Q: The target is a winged helix-turn-helix domain-containing protein from Burkholderiaceae, possibly just one domain of it: MTQTQVLLKHLRKAGSITQREALLDHGVQSLTRRITELRDAGFNIHSSMRAHPVTGQRYCRYILGTPEKL
The starting design is a 91-residue minibinder: PPSMSFEEYKRAASQIRRDFRAGRISYRLLRRRIRRLNRRMGPGEHAEEAQLIALEIIANADQQAPAPENQAALEAADEEEERRLRRAQNQ

Backbone model:
Amino acid sequence: MTQTQVLLKHLRKAGSITQREALLDHGVQSLTRRITELRDAGFNIHSSMRAHPVTGQRYCRYILGTPEKL
Amino acid sequence: PPSMSFEEYKRAASQIRRDFRAGRISYRLLRRRIRRLNRRMGPGEHAEEAQLIALEIIANADQQAPAPENQAALEAADEEEERRLRRAQNQ
């Protein structure tokens, strides 16, 4: 399976992913490139900017949405 | 233009893959054509299947794409070929 197909499988199971999860769980270093490929294929993926509640560190959580009407 | 059937979608998607593997189109043009094809397919019973096919084509093509410095030359060739085909069609 390609890295992008691995990430789609994760998204369908868990609903979302962050860069840290992609790196640690799947060894994927370039999540944004994989997300672009998923968007090009027609998957609805939303970016949610979040902050860690203790440290304030900002990060992006990518969320798989419902299929967009074409 | 009329909507396309899933069988028509599969044939068109396969042609895009063949064009890329033969070096006739760039990776950027492949992604653009897949996006347009999915738009023509539209929502429906097979929309998720089409998205999975599109992803397989894009993800496999990304693994085979030439180095970034060579990509511009391929894109220029793609544009020239499309201009030539438009001229031939218009006479």
Where do they meet?

A: The target's site includes hydrophobic L8, L38, A41 and F43, acidic E37 and D40, basic R12, R33 and R34, and a loop carrying P67, K69 and L70. The binder faces it mainly with helices 2 and 3. All structures and binding effects here are computed estimates, untested by experiment.

Q: Every edit is to the binder, and each trial is compared with the best design so far. Does Q51R make a better, worse or equivalent binder?

A: A better one, by prediction, so it is kept. In helix 3, Q51 lies against the target's G42 and F43 and hydrogen-bonds to the G42 backbone. Arginine gives up that bond but keeps the packing and reaches the target's P67. Its extra length probably covers more surface.

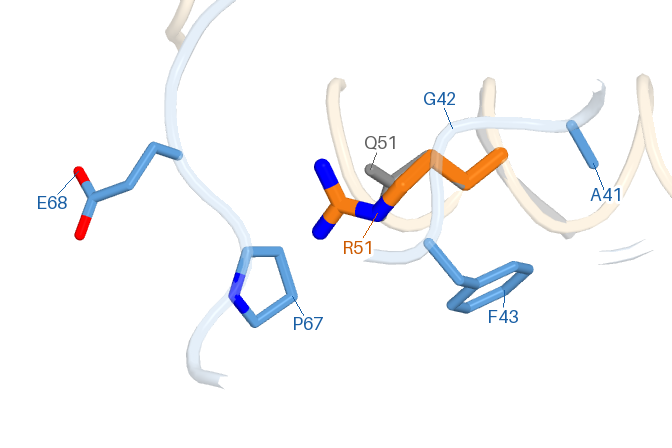
Q51R near the target's G42, F43 and P67, with the old side chain gray, the new one orange and target residues blue. Throughout, dashed lines are the polar contacts of just the one model drawn; the discussion ignores those that don't recur across predictions.

Q: In what direction, if any, would P43G with E56D move binding?

A: Upward in the model, and both carry forward. Loop residue 43 loses its contact with the target's K69, while D56 in helix 3 hydrogen-bonds to the target's Q5, which E56 only grazes. The binder's M41 and A47 also settle against the target's L70. A more flexible loop may allow that, though this trial cannot separate the edits.

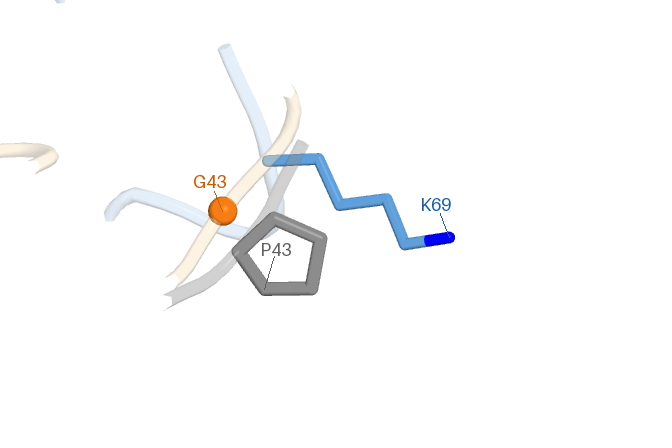
P43G beside the target's K69.

Q: Is R31Q with D62E positive, negative or null for affinity?

A: Strongly negative, the prediction says. In helix 2, R31 trades packing and a salt bridge with the target's D40 for a neutral hydrogen bond. In helix 3, E62 still pairs with the target's R34 but no longer with R33. The binder's A47 also leaves the target's L70. Weaker charge pairing at D40 is a plausible cause, but neither edit is isolated.

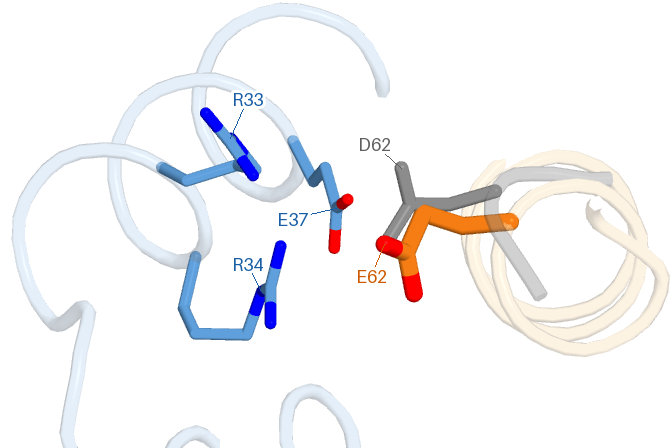
D62E with the target's R33, R34 and E37.

Q: Does L52M raise, lower or preserve binding?

A: It is predicted to preserve it, and is not adopted here. L52 in helix 3 only skims the target's L8, R12 and F43. Methionine rests against L8, but the bond from the binder's D56 to the target's Q5 disappears, perhaps offsetting that.

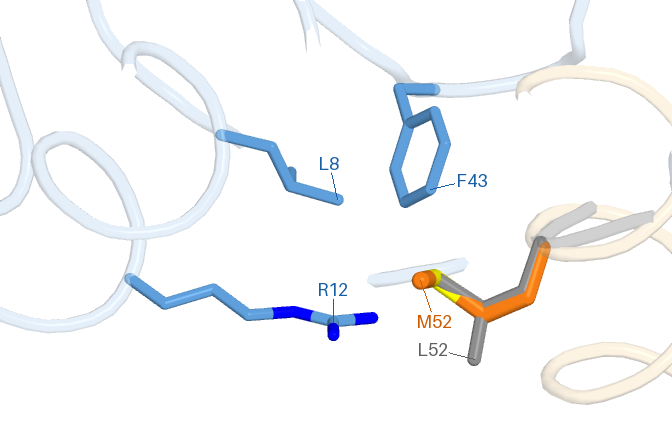
L52M near the target's L8, R12 and F43.

Q: Does the R35H variant gain or lose affinity?

A: It loses a great deal of predicted affinity. Histidine at this helix 2 position still touches the target's D40 but, shorter and mostly uncharged, forms no salt bridge. The binder's N38, M41 and A47 also come away from the target's L70, suggesting that arginine steadies the wider interface.

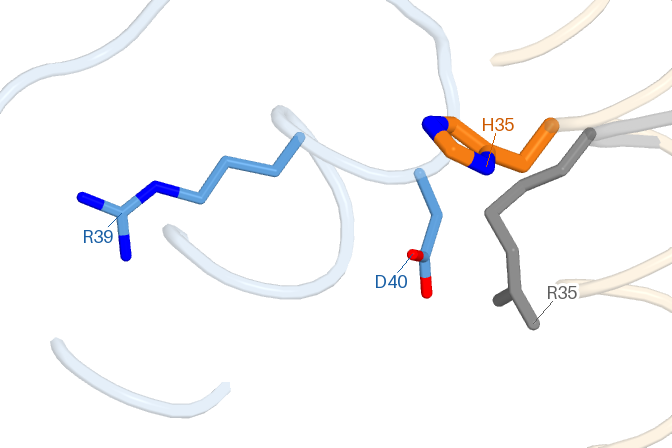
R35H beside the target's R39 and D40.

Q: Would A47Y with I58H be a step backward?

A: Yes, predicted binding worsens sharply, and no reliable complex emerges. Both sit in helix 3, A47 against the target's L70 and I58 against its E37, D40 and A41. Either bulky ring might disturb the fit, but there are no trustworthy new contacts to inspect.

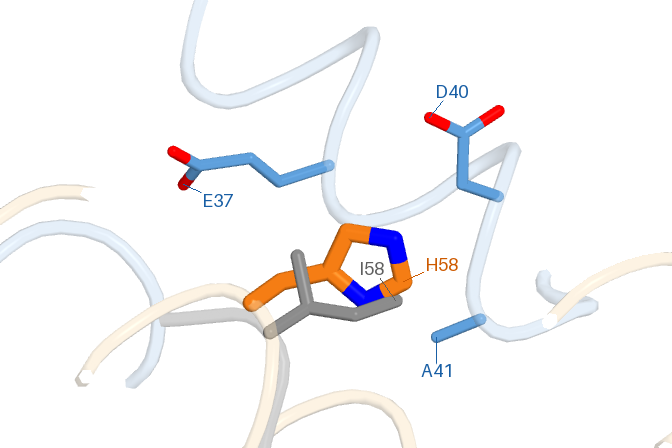
I58H with the target's E37, D40 and A41.

Q: Is R28K better, worse or equivalent?

A: Equivalent in the model, so R28 stays. This helix 2 position makes no lasting target contact with either side chain, and its charge is unchanged.

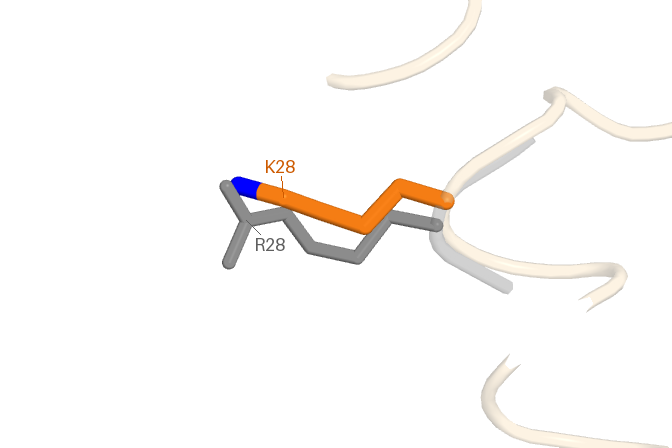
R28K, with no target residue close enough to draw.

Q: Which way, if any, would M41L, R51Y and A59R together move binding?

A: Far downward, by prediction, with the binder's placement uncertain. Beforehand, M41 in helix 2 touches the target's L70, R51 spans its G42, F43, P67 and L70, and A59 in helix 3 meets its T2. A rigid ring at 51 or a long side chain at 59 may fit poorly, but no single cause can be assigned.

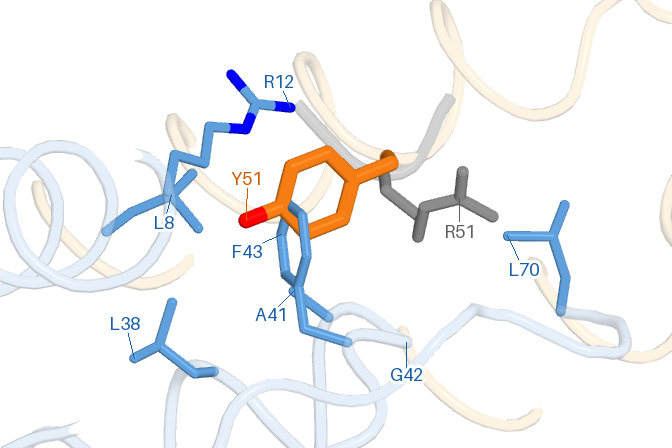
R51Y laid onto the earlier design's pose, near the target's G42, F43 and L70.

Q: How do you rate M41F, L52M and A61G together?

A: Positive for predicted affinity, and all three join the best design so far. F41 keeps methionine's contact with the target's L70, M52 rests on its L8, and position 61 in helix 3 stays clear of the target. The binder's A47 and D56 lose their contacts with the target's L70 and Q5. An aromatic ring may suit leucine well. Since L52M alone changes little, the gain could come from F41, G61 or the combination.

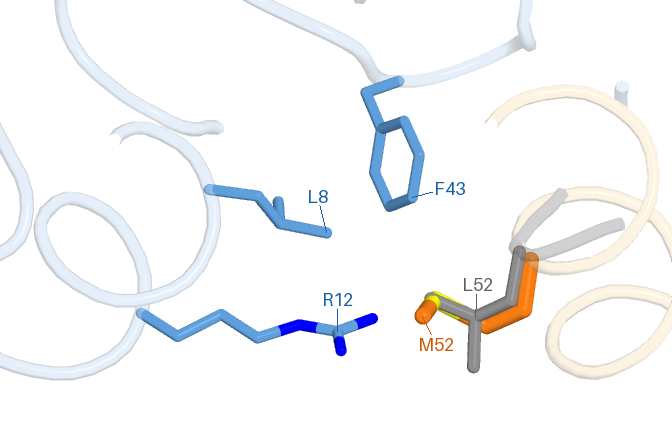
L52M near the target's L8, R12 and F43.

Q: Do A65R, Q71E and L85E together raise, lower or preserve binding?

A: They preserve it in the model and are left behind. Positions 71 and 85 in helix 4 stay out of contact. Loop residue 65, previously free, now puts a positive charge near the target's R33, without an evident net cost.

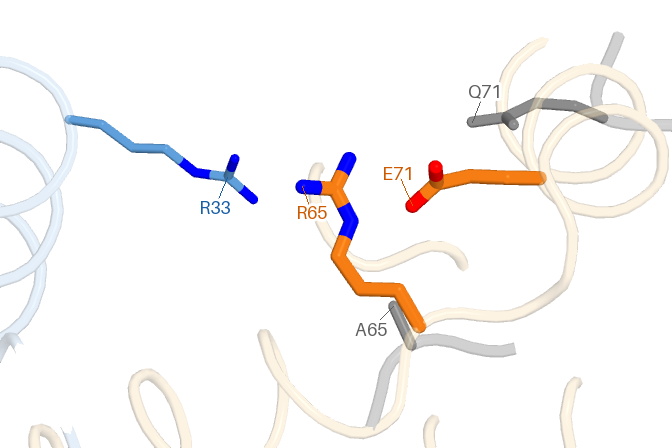
A65R and Q71E, with the target's R33.

Q: Does the D62V variant gain or lose affinity?

A: Neither; predicted affinity is about unchanged, and D62 stays. Valine gives up salt bridges to the target's R33 and R34 and only brushes its E37, while the binder's L55 leaves the target's A41. Aspartate also sits near the like-charged E37, so its attraction and repulsion may roughly cancel.

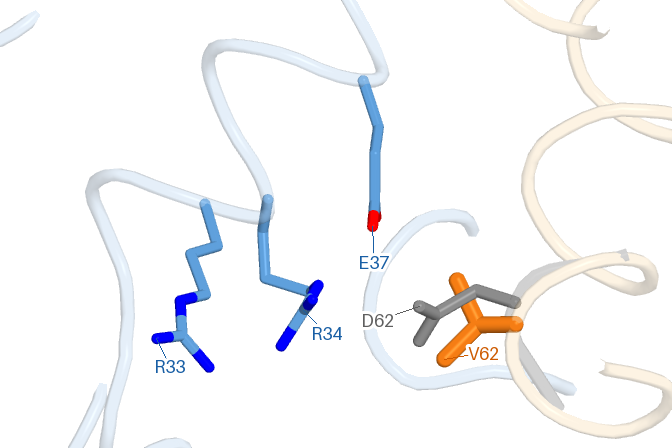
D62V with the target's R33, R34 and E37.

Q: Would R28K with D62V be a step backward?

A: No, more like standing still, by prediction, and neither is kept. K28 stays clear of the target, and V62 merely grazes the target's R34 and E37. Again, aspartate's salt bridges look dispensable.

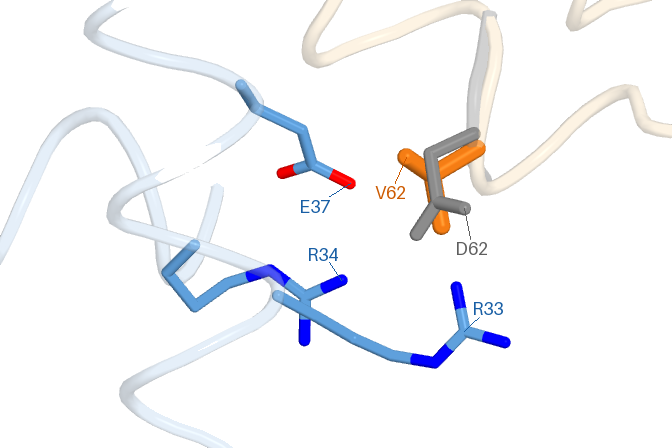
D62V beside the target's R33, R34 and E37.

Q: Does L85E alone make a better, worse or equivalent binder?

A: An equivalent one, as modeled, so L85 stays. Neither leucine nor glutamate at this helix 4 position holds a target contact.

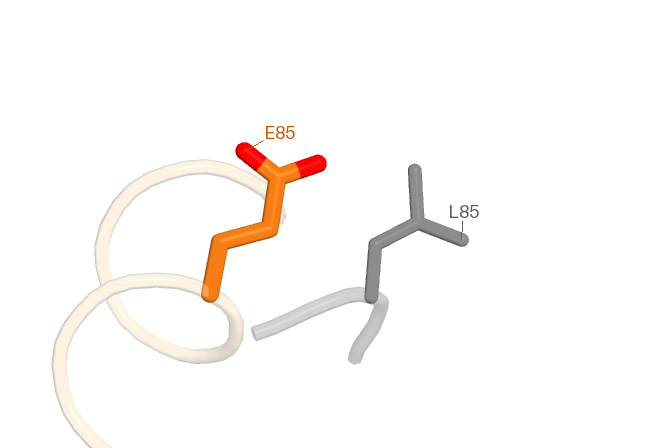
L85E, with the old binder laid onto the new pose and no target residue close enough to draw.

Q: In what direction, if any, would Y27I with D62N move binding?

A: Downward, the model suggests. Y27 in helix 2 hydrogen-bonds to the target's E37, which isoleucine cannot do. N62 replaces aspartate's salt bridges with a hydrogen bond to E37. The binder's R31, F41 and L55 also lose packing on the target's D40, L70 and Q5, respectively. Since valine is tolerated at 62, losing tyrosine is the likelier cause, though it is not isolated.

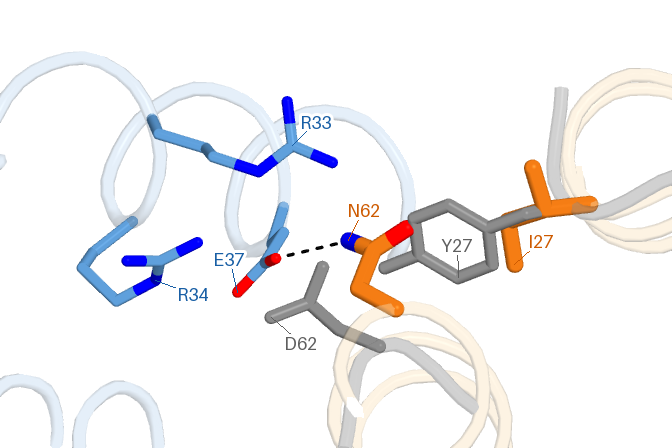
D62N and Y27I with the target's R33, R34 and E37.

Q: Are R51P, M52L and I58L together positive, negative or null?

A: Heavily negative for predicted affinity, with no dependable binding arrangement. They alter the residues covering the target's G42, F43, P67 and L70 (R51), L8 (M52), and E37, D40 and A41 (I58). Proline could distort helix 3, and leucine branches differently from isoleucine, but their shares are unknown.

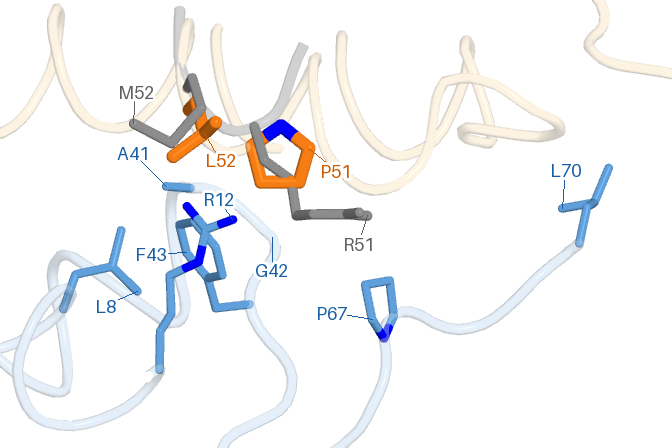
R51P and M52L near the target's L8, G42, F43, P67 and L70.

Q: Does I58M raise, lower or preserve binding?

A: It lowers predicted binding greatly. Methionine still touches the target's D40 and A41 but loses E37. The binder's L55 also comes off the target's Q5 and F43, and its R31 stops packing against D40. Isoleucine's compact, branched shape seems to seat the helix in a way a flexible chain does not.

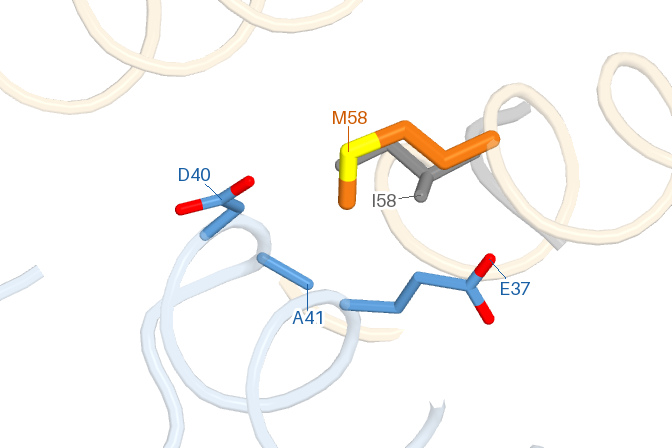
I58M with the target's E37, D40 and A41.

Q: Does the G43P variant gain or lose affinity?

A: It loses affinity in the model. Either loop residue only skims the target's L70, but with proline the binder's N38 and F41 lose their hold on it. This reversal supports a benefit from glycine itself, probably through backbone freedom that lets neighbors settle.

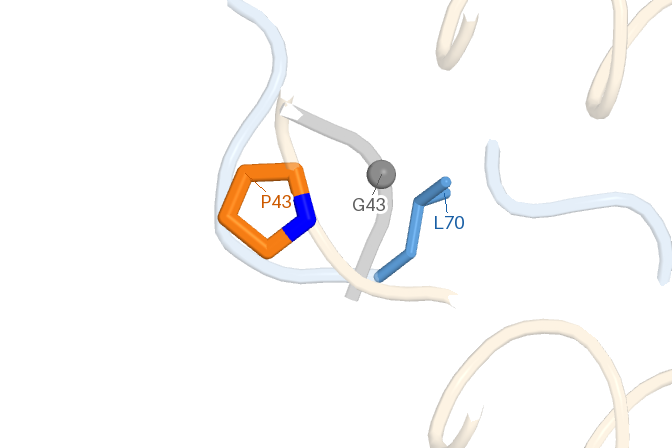
G43P near the target's L70.

Q: Would R28K alone be a step backward for the best design so far?

A: No, predicted binding holds level, and R28 remains. As before, neither side chain engages the target.

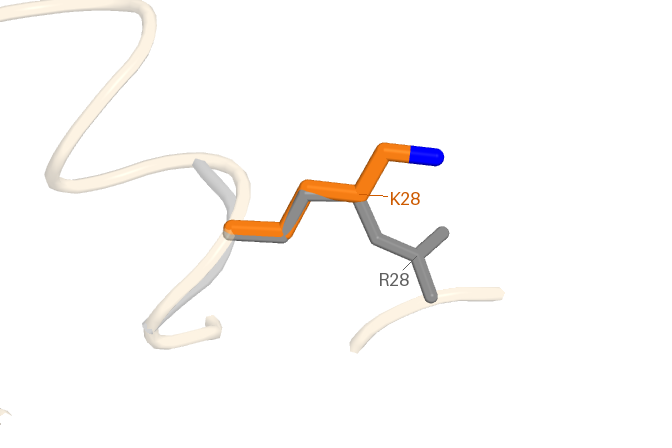
R28K, with no target residue near enough to show.

Q: Do R51I, A54V and I58L together make a better, worse or equivalent binder?

A: A much worse one, by prediction, with no credible docked structure. Isoleucine lacks R51's reach toward the target's P67 and L70, valine may crowd the target's A41 where A54 fits in helix 3, and leucine reshapes the contact at 58. Any of these could contribute.

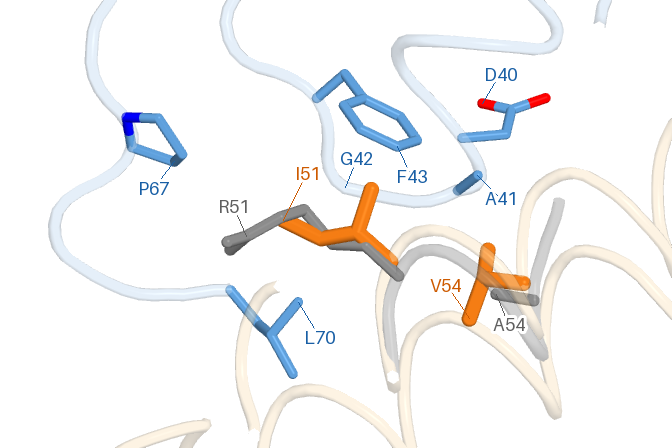
R51I and A54V laid onto the earlier design's pose, near the target's A41, G42, F43, P67 and L70.

Q: Which design comes out best overall?

A: The one combining M41F, P43G, Q51R, L52M, E56D and A61G. It is predicted to bind far better than the start, with a confidently modeled interface: PPSMSFEEYKRAASQIRRDFRAGRISYRLLRRRIRRLNRRFGGGEHAEEARMIALDIIANGDQQAPAPENQAALEAADEEEERRLRRAQNQ

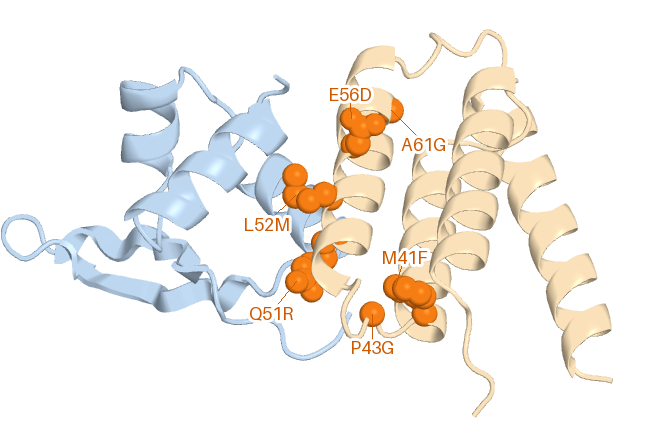
The whole final complex, with the target pale blue, the binder pale orange and side chains that differ from the start as orange spheres.

Q: What does this target want from a binder?

A: The predictions favor a closely fitted helix 3, with branched I58 against the target's E37, D40 and A41, and long R51 reaching across its G42 and F43 to P67 and L70. The binder's L55 covers the hydrophobic patch, with small A54 alongside, though L55 is never varied and A54 never alone.

From helix 2, they favor arginine at 35, and probably 31, to pair with the target's D40, and probably tyrosine at 27 to hydrogen-bond with its E37. Flexible G43 appears to help the binder's N38 and hydrophobic F41 meet the target's L70.

Binder positions 28, 52, 62 and 85 each tolerate a substitution, even where that removes salt bridges. The models argue against histidine at 35, proline at 43 and methionine at 58, and more tentatively against the other replacements tried for R51 and I58, which appear only alongside other edits.